Editing a minibinder against a membrane-anchored ubiquitin-fold protein

The target was a membrane-anchored ubiquitin-fold protein from Pentapetalae.

Target sequence: MSEADLVDIKFRLYDGSDIGPFRYSATSTVDMLKQRIVSDWPKGKTVVPKAVNEVKLISSGKILENDKTVGQCKVPFGEVAGGIIIMHVVVQPSLAKTKTEKKIDDSPRKTVCSCSIL

Starting binder: SKLAEYMETIRLLRMVLRMSRAMIRMREAAAGPGDVEIHRQIRNLKRYARELRRMIRENEAMAQ

Predicted structure:
């Protein structure tokens, strides 16, 4: 594994604090980065991801796809700061699990109307 | 499609921006004069909110 394929990534949290930097191969996937973030999440934060699917990474204003590699995502940045990349971490508790988007498909008042106790 | 990707990005960024603004307001309400750490956090959050708004505008323009 050559040093030319390694990058340092720092993850910036919603409160402006950082996790890392950590060293990854350019072939590491976004999914692998998210696993590390969940595993190493700092204690005492108000928002805590419970699973990888609650984490989104943003780089250069774009949400990174799980199947992309670091090399694919960071190409515009890879040489800028000698390999230190900052990715923004978004935690969406229950968003990937909640049916907010799926409830839209079936949002007609069927569920609410049948329960008029109040 | 690329349009759907831009719209999803906008949705997520707006949610994060709303969270950041809420955190700023909570910290501003709790901050006293000499709370150097809280003021540092507010400054960082405000810079982050500006970045989020810029990213939202860029994605909105691409979705046009």

All structures and outcomes here came from predicting and comparing complexes on a computer, and none was measured.

The first variant changed M to Q at position 55, in the binder's second helix. It was predicted to bind about as strongly as the starting design, which stayed the current lead. M55 had rested against the target's G61. Glutamine kept that contact and added hydrogen bonds to the G61 backbone and the target's H88, while the pose shifted. Polar groups must shed water to pair up, which may be why the new bonds brought no net gain.

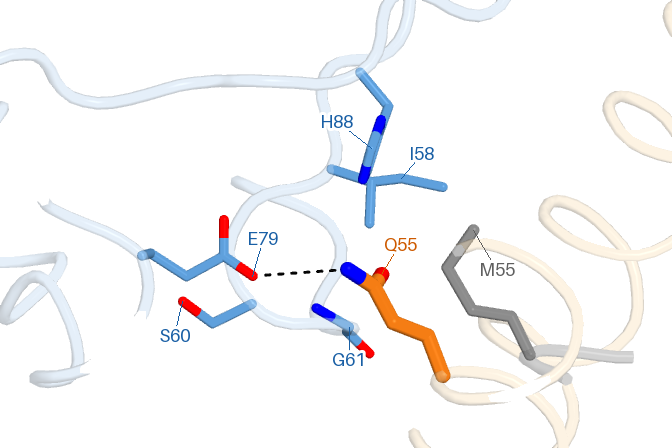
M to Q at position 55, with the old side chain in gray, the new one in orange and target residues, including G61 and H88, in blue. These views use one predicted model apiece and draw its polar contacts as dashes; the discussion ignores those that don't recur across predictions.

Changing M to Q at position 15 and V to D at position 16, both in the first helix, was likely a wash, and neither edit was kept. Q15 hydrogen bonded to the target's Q92, where methionine had simply packed, and D16 lay against the target's V90 as valine had. The pose shifted here too. The new bond may have offset the cost of putting a charge beside a hydrophobic residue.

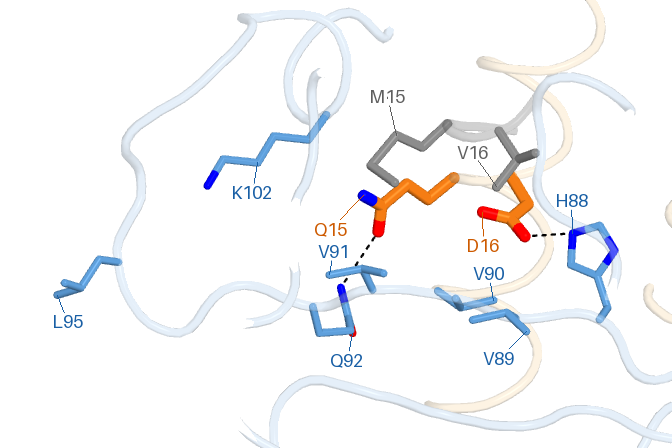
M to Q at position 15 and V to D at position 16, near the target's V90 and Q92.

The next variant combined S to H at position 20 with M to F at position 55, and it was modelled as a worse binder than the current lead. S20 had only grazed the target's Y14, and M55 had sat on its G61. The variant could not be placed reliably, so crowding by either new ring was only a guess.

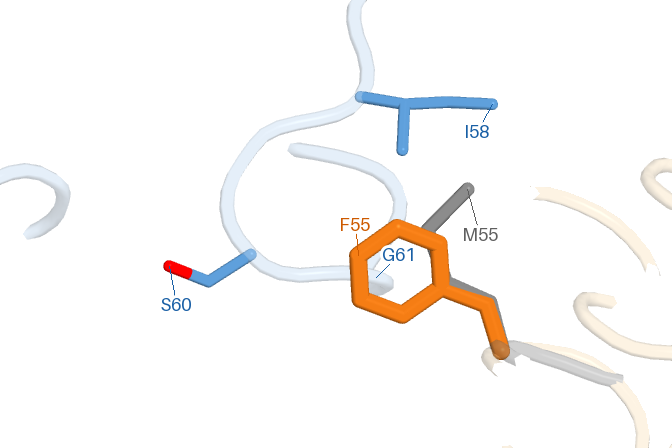
M to F at position 55, with the variant laid onto the earlier pose, near the target's I58, S60 and G61.

With L to Y at position 13 and Y to Q at position 48, the binder was expected to hold the target much as before, and the pair was dropped. L13 had touched the target's I58, and Y48 its Y14 and H88. The new pose was too uncertain to show why replacing both was tolerated.

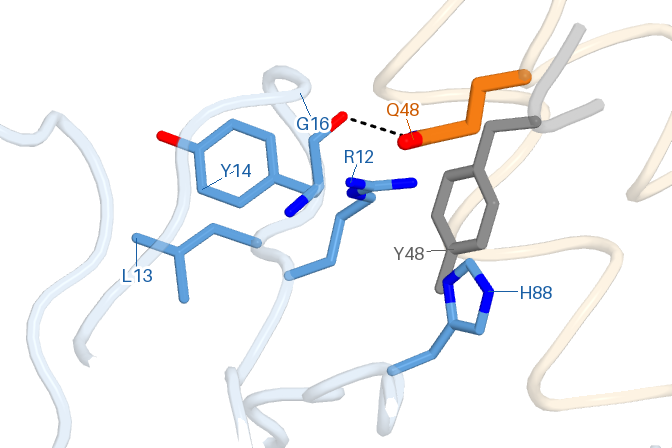
Y to Q at position 48, near the target's R12, Y14 and H88.

Set against the current lead, V to T at position 16 plus N to R at position 44 came out better in the prediction, and both edits were carried forward. In a shifted pose, T16 packed against the target's Y14, whereas valine had met its V90. R44, in the second helix, lay along the target's G16 and S17, where asparagine had hardly reached G16. The binder's E8, M19 and M23 also gained contacts with the target's I63, Y14 and D15, respectively. Neither edit could be credited alone.

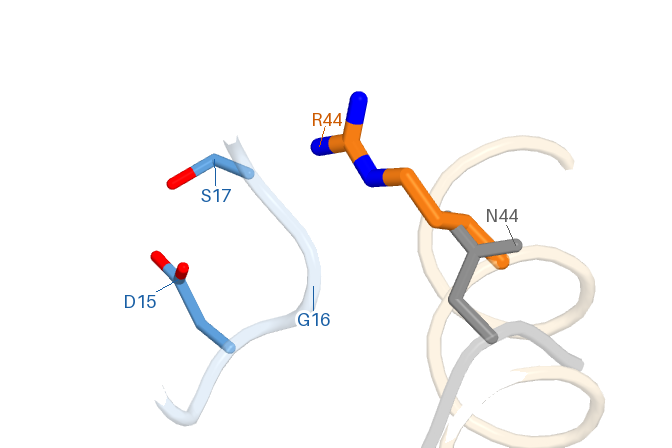
N to R at position 44, near the target's D15, G16 and S17.

After M to L at position 15, affinity was estimated to be higher than that of the current lead, and the edit was kept. Both side chains packed against the target's Q92, but the binder's S20 now hydrogen bonded to the backbone of the target's Y14. Leucine suits helices and is less flexible than methionine, so it may have seated the first helix more steadily.

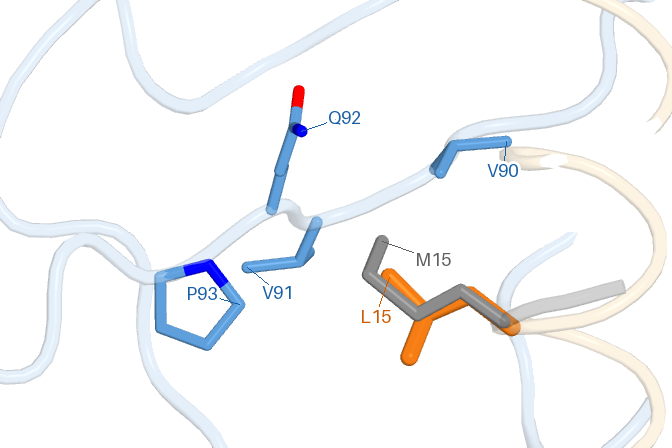
M to L at position 15, near the target's V90, Q92 and P93.

A variant with L to F at position 12 and R to E at position 44 was predicted to bind far less strongly than the current lead. L12 had nestled among the target's K56, I63 and V90, and R44 against its G16. No dependable pose emerged afterward. Phenylalanine may have been too bulky, or glutamate repelled by the target's nearby D15, but the two could not be separated.

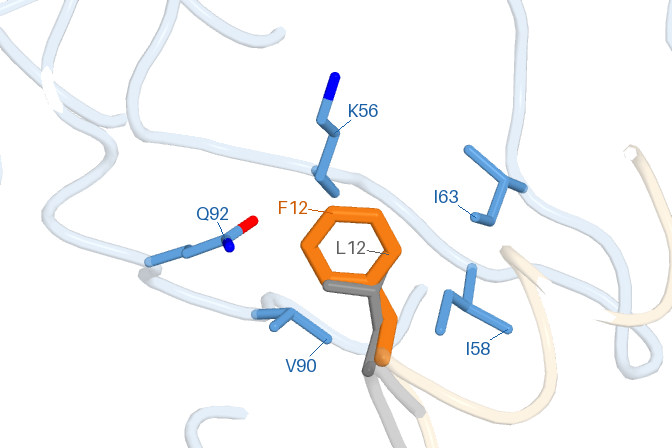
L to F at position 12, near the target's K56, I63 and V90.

Changing E to L at position 8, in the first helix, was likely a large setback. E8 had leaned on the target's I63, while leucine found no lasting contact. A hydrophobic residue near an isoleucine sounds attractive, but this position may be exposed enough to prefer a charged one. The lost contact hardly explained the size of the drop.

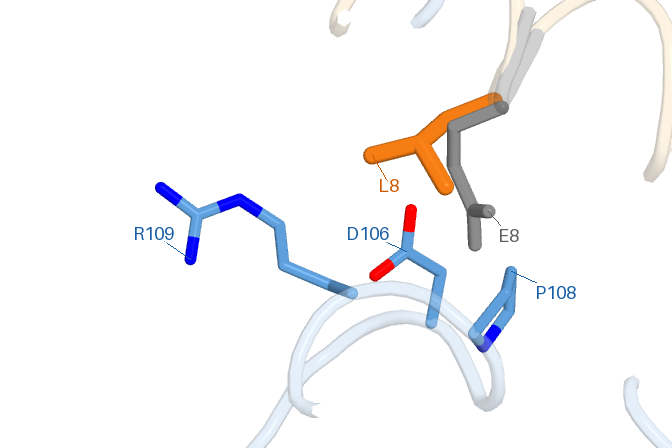
E to L at position 8, with the old binder laid onto the new pose, near the target's D106, P108 and R109.

The variant with L to T at position 45, in the second helix, was modelled as a far better binder and became the current lead. Leucine had pressed a purely hydrophobic side chain against the target's acidic D15. Threonine kept the packing and added a hydrogen bond to the D15 backbone, so a small polar residue probably suited this loop better. Elsewhere, the binder's E5 no longer sat near the like-charged E65 of the target, which may have helped, and the binder's N59 lost its hydrogen bond to the target's G61 backbone.

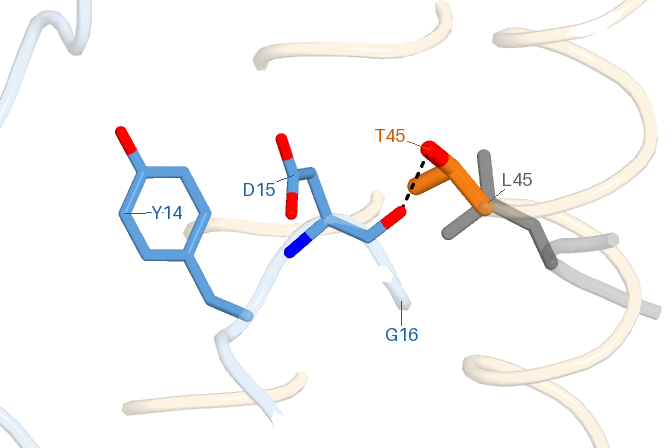
L to T at position 45, near the target's Y14, D15 and G16.

With T to W at position 16, the binder was expected to bind far less avidly. Tryptophan kept threonine's contact with the target's Y14, spread over its V89, V90 and V91, and hydrogen bonded to the V89 backbone. However, the binder's M19 lost its hold on Y14. Valine, aspartate and threonine had all been accommodated here, so the large ring probably made its contacts at the expense of the surrounding fit.

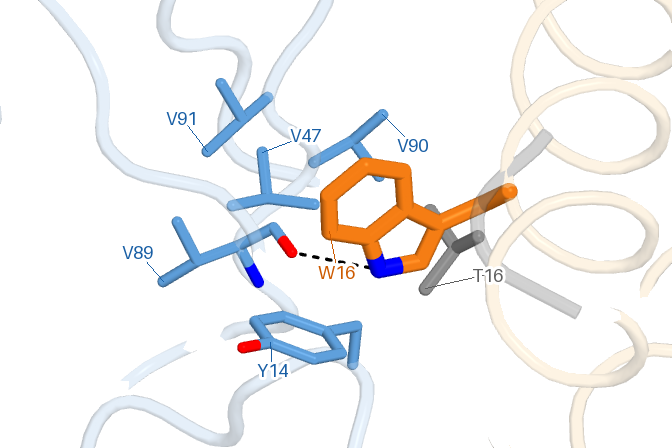
T to W at position 16, near the target's Y14, V89, V90 and V91.

Compared with the current lead, R to H at position 11 was computed to be equivalent and was not kept. Both side chains only brushed the target's Q92, so there was probably little to gain or lose.

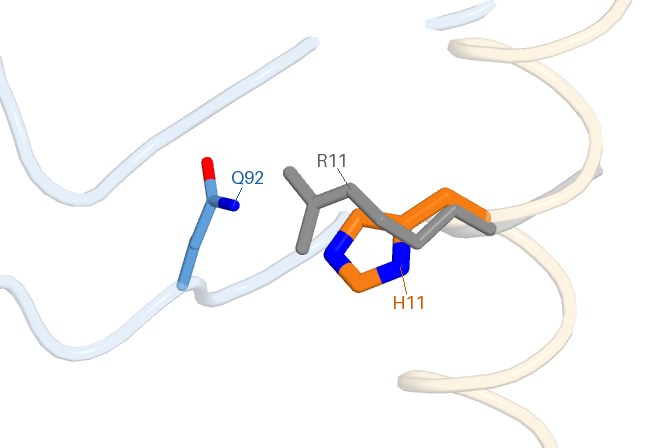
R to H at position 11, near the target's Q92.

For L to I at position 12, the estimated affinity was far lower than that of the current lead. Isoleucine touched the target's K56, I63 and V90, just as leucine had, and added I58, so the contacts did not explain the loss. Isoleucine branches closer to the backbone and is less comfortable in a helix, which suggested that shape mattered here beyond hydrophobicity.

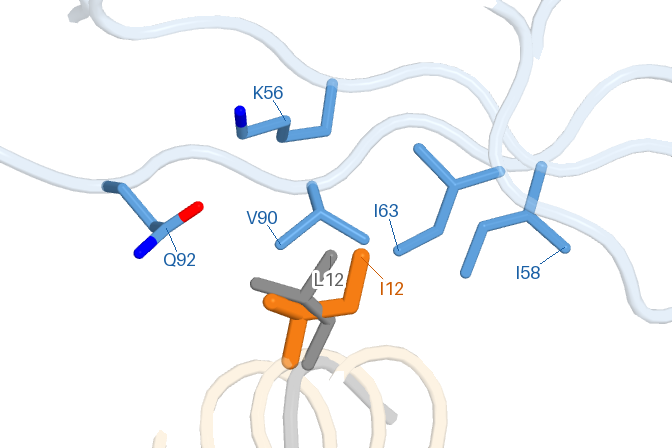
L to I at position 12, near the target's K56, I58, I63 and V90.

Changing R to N at position 44 restored the starting residue. This variant was predicted to bind about as strongly as the current lead, so arginine stayed. Asparagine traded packing on the target's G16 and S17 for a hydrogen bond to the G16 backbone. That hinted that T16 had driven the earlier paired gain, although the binder had changed at other positions since.

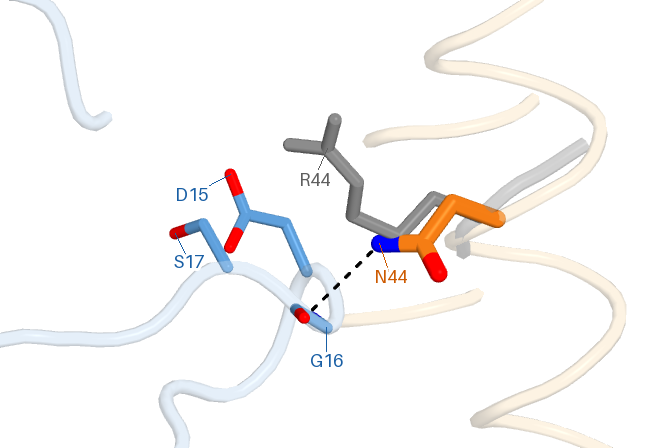
R to N at position 44, near the target's D15, G16 and S17.

Changing M to L at position 19, in the first helix, likely made no real difference and was not kept. Leucine lay against the target's Y14 and V47, as methionine had, and the binder's M23 picked up the target's K45. One hydrophobic side chain apparently served as well as the other.

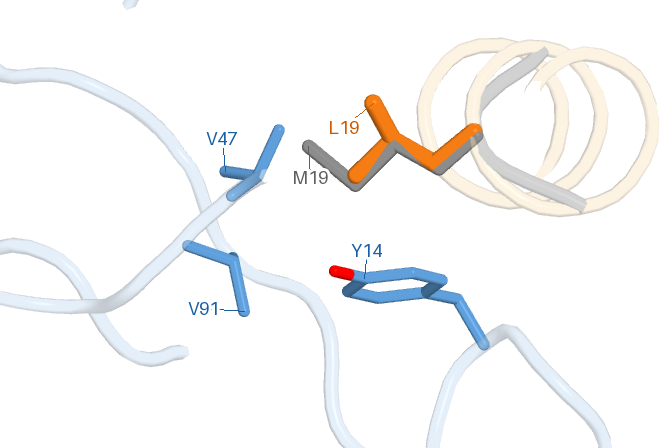
M to L at position 19, with the old binder laid onto the new pose, near the target's Y14, V47 and V91.

The variant with M to Q at position 19 was modelled as a better binder and became the current lead. Glutamine preserved the packing against the target's Y14 and V47 and added a hydrogen bond to its V91 backbone. It has roughly methionine's reach but ends in an amide, and that bond, which neither methionine nor leucine made, was the probable source of the gain.

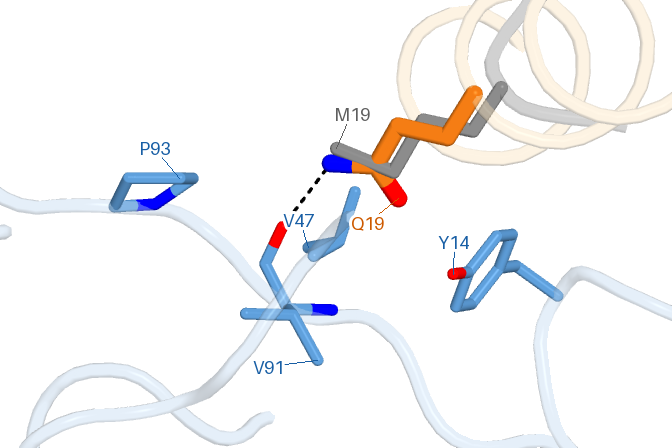
M to Q at position 19, near the target's Y14, V47 and V91.

With R to N at position 27 and Y to R at position 48, binding was expected to stay much as before, and neither edit was kept. R27 had skimmed the target's G44, and N27 made no stable contact. Y48 had covered the target's R12, L13, Y14, G16 and H88, with a hydrogen bond to H88. R48 kept that bond, packed along much the same stretch and bonded to the target's backbone at R12 and L13. The binder's E51 also formed a salt bridge with the target's R12. These polar contacts may only have made up for the lost ring.

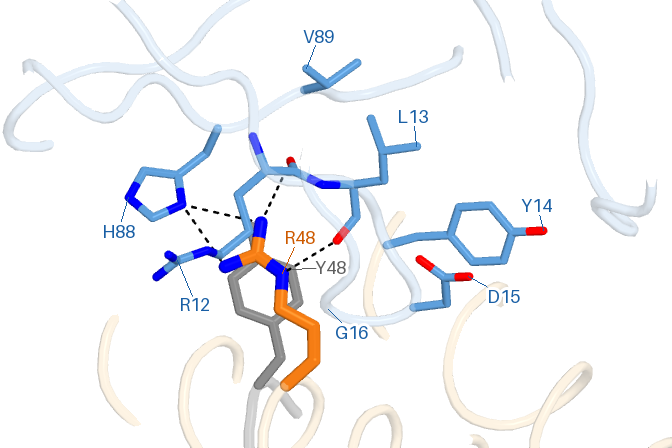
Y to R at position 48, near the target's R12, L13, Y14 and H88.

The best design overall carried M to L at position 15, V to T at position 16, M to Q at position 19, N to R at position 44 and L to T at position 45. It was predicted to bind far better than the start, with a confidently modelled interface.

Final binder: SKLAEYMETIRLLRLTLRQSRAMIRMREAAAGPGDVEIHRQIRRTKRYARELRRMIRENEAMAQ

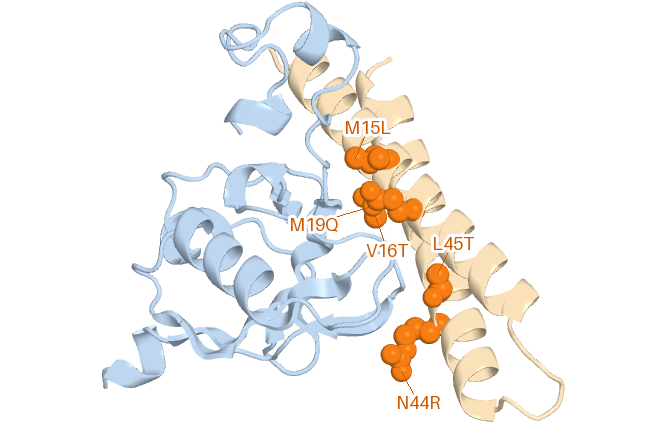
The whole final complex, with the target in pale blue, the binder in pale orange and the side chains that differ from the start as orange spheres.

The predictions favored a binder that surrounded the target's Y14 and D15 loop with both helices and packed against the neighboring strands. On the first helix, that meant leucine at position 12 against the target's K56, I63 and V90, glutamate at 8 beside its I63, and leucine at 15 on its Q92. Around the target's Y14, they favored a small residue such as threonine at 16, with glutamine at 19 and serine at 20 hydrogen bonding to the target's backbone. On the second helix, threonine at 45, bonded to the target's D15 backbone, gave the largest predicted gain. Positions 44, 48 and 55 touched the target but tolerated some substitution.

The predictions argued against isoleucine at 12, tryptophan at 16 and leucine at 8. They also disfavored phenylalanine at 12 with glutamate at 44, and histidine at 20 with phenylalanine at 55, though those were only tested as pairs. Extra contacts alone were a poor guide, and the single edits that improved predicted binding all kept their existing packing, added no real bulk and came with a new hydrogen bond to the target's backbone.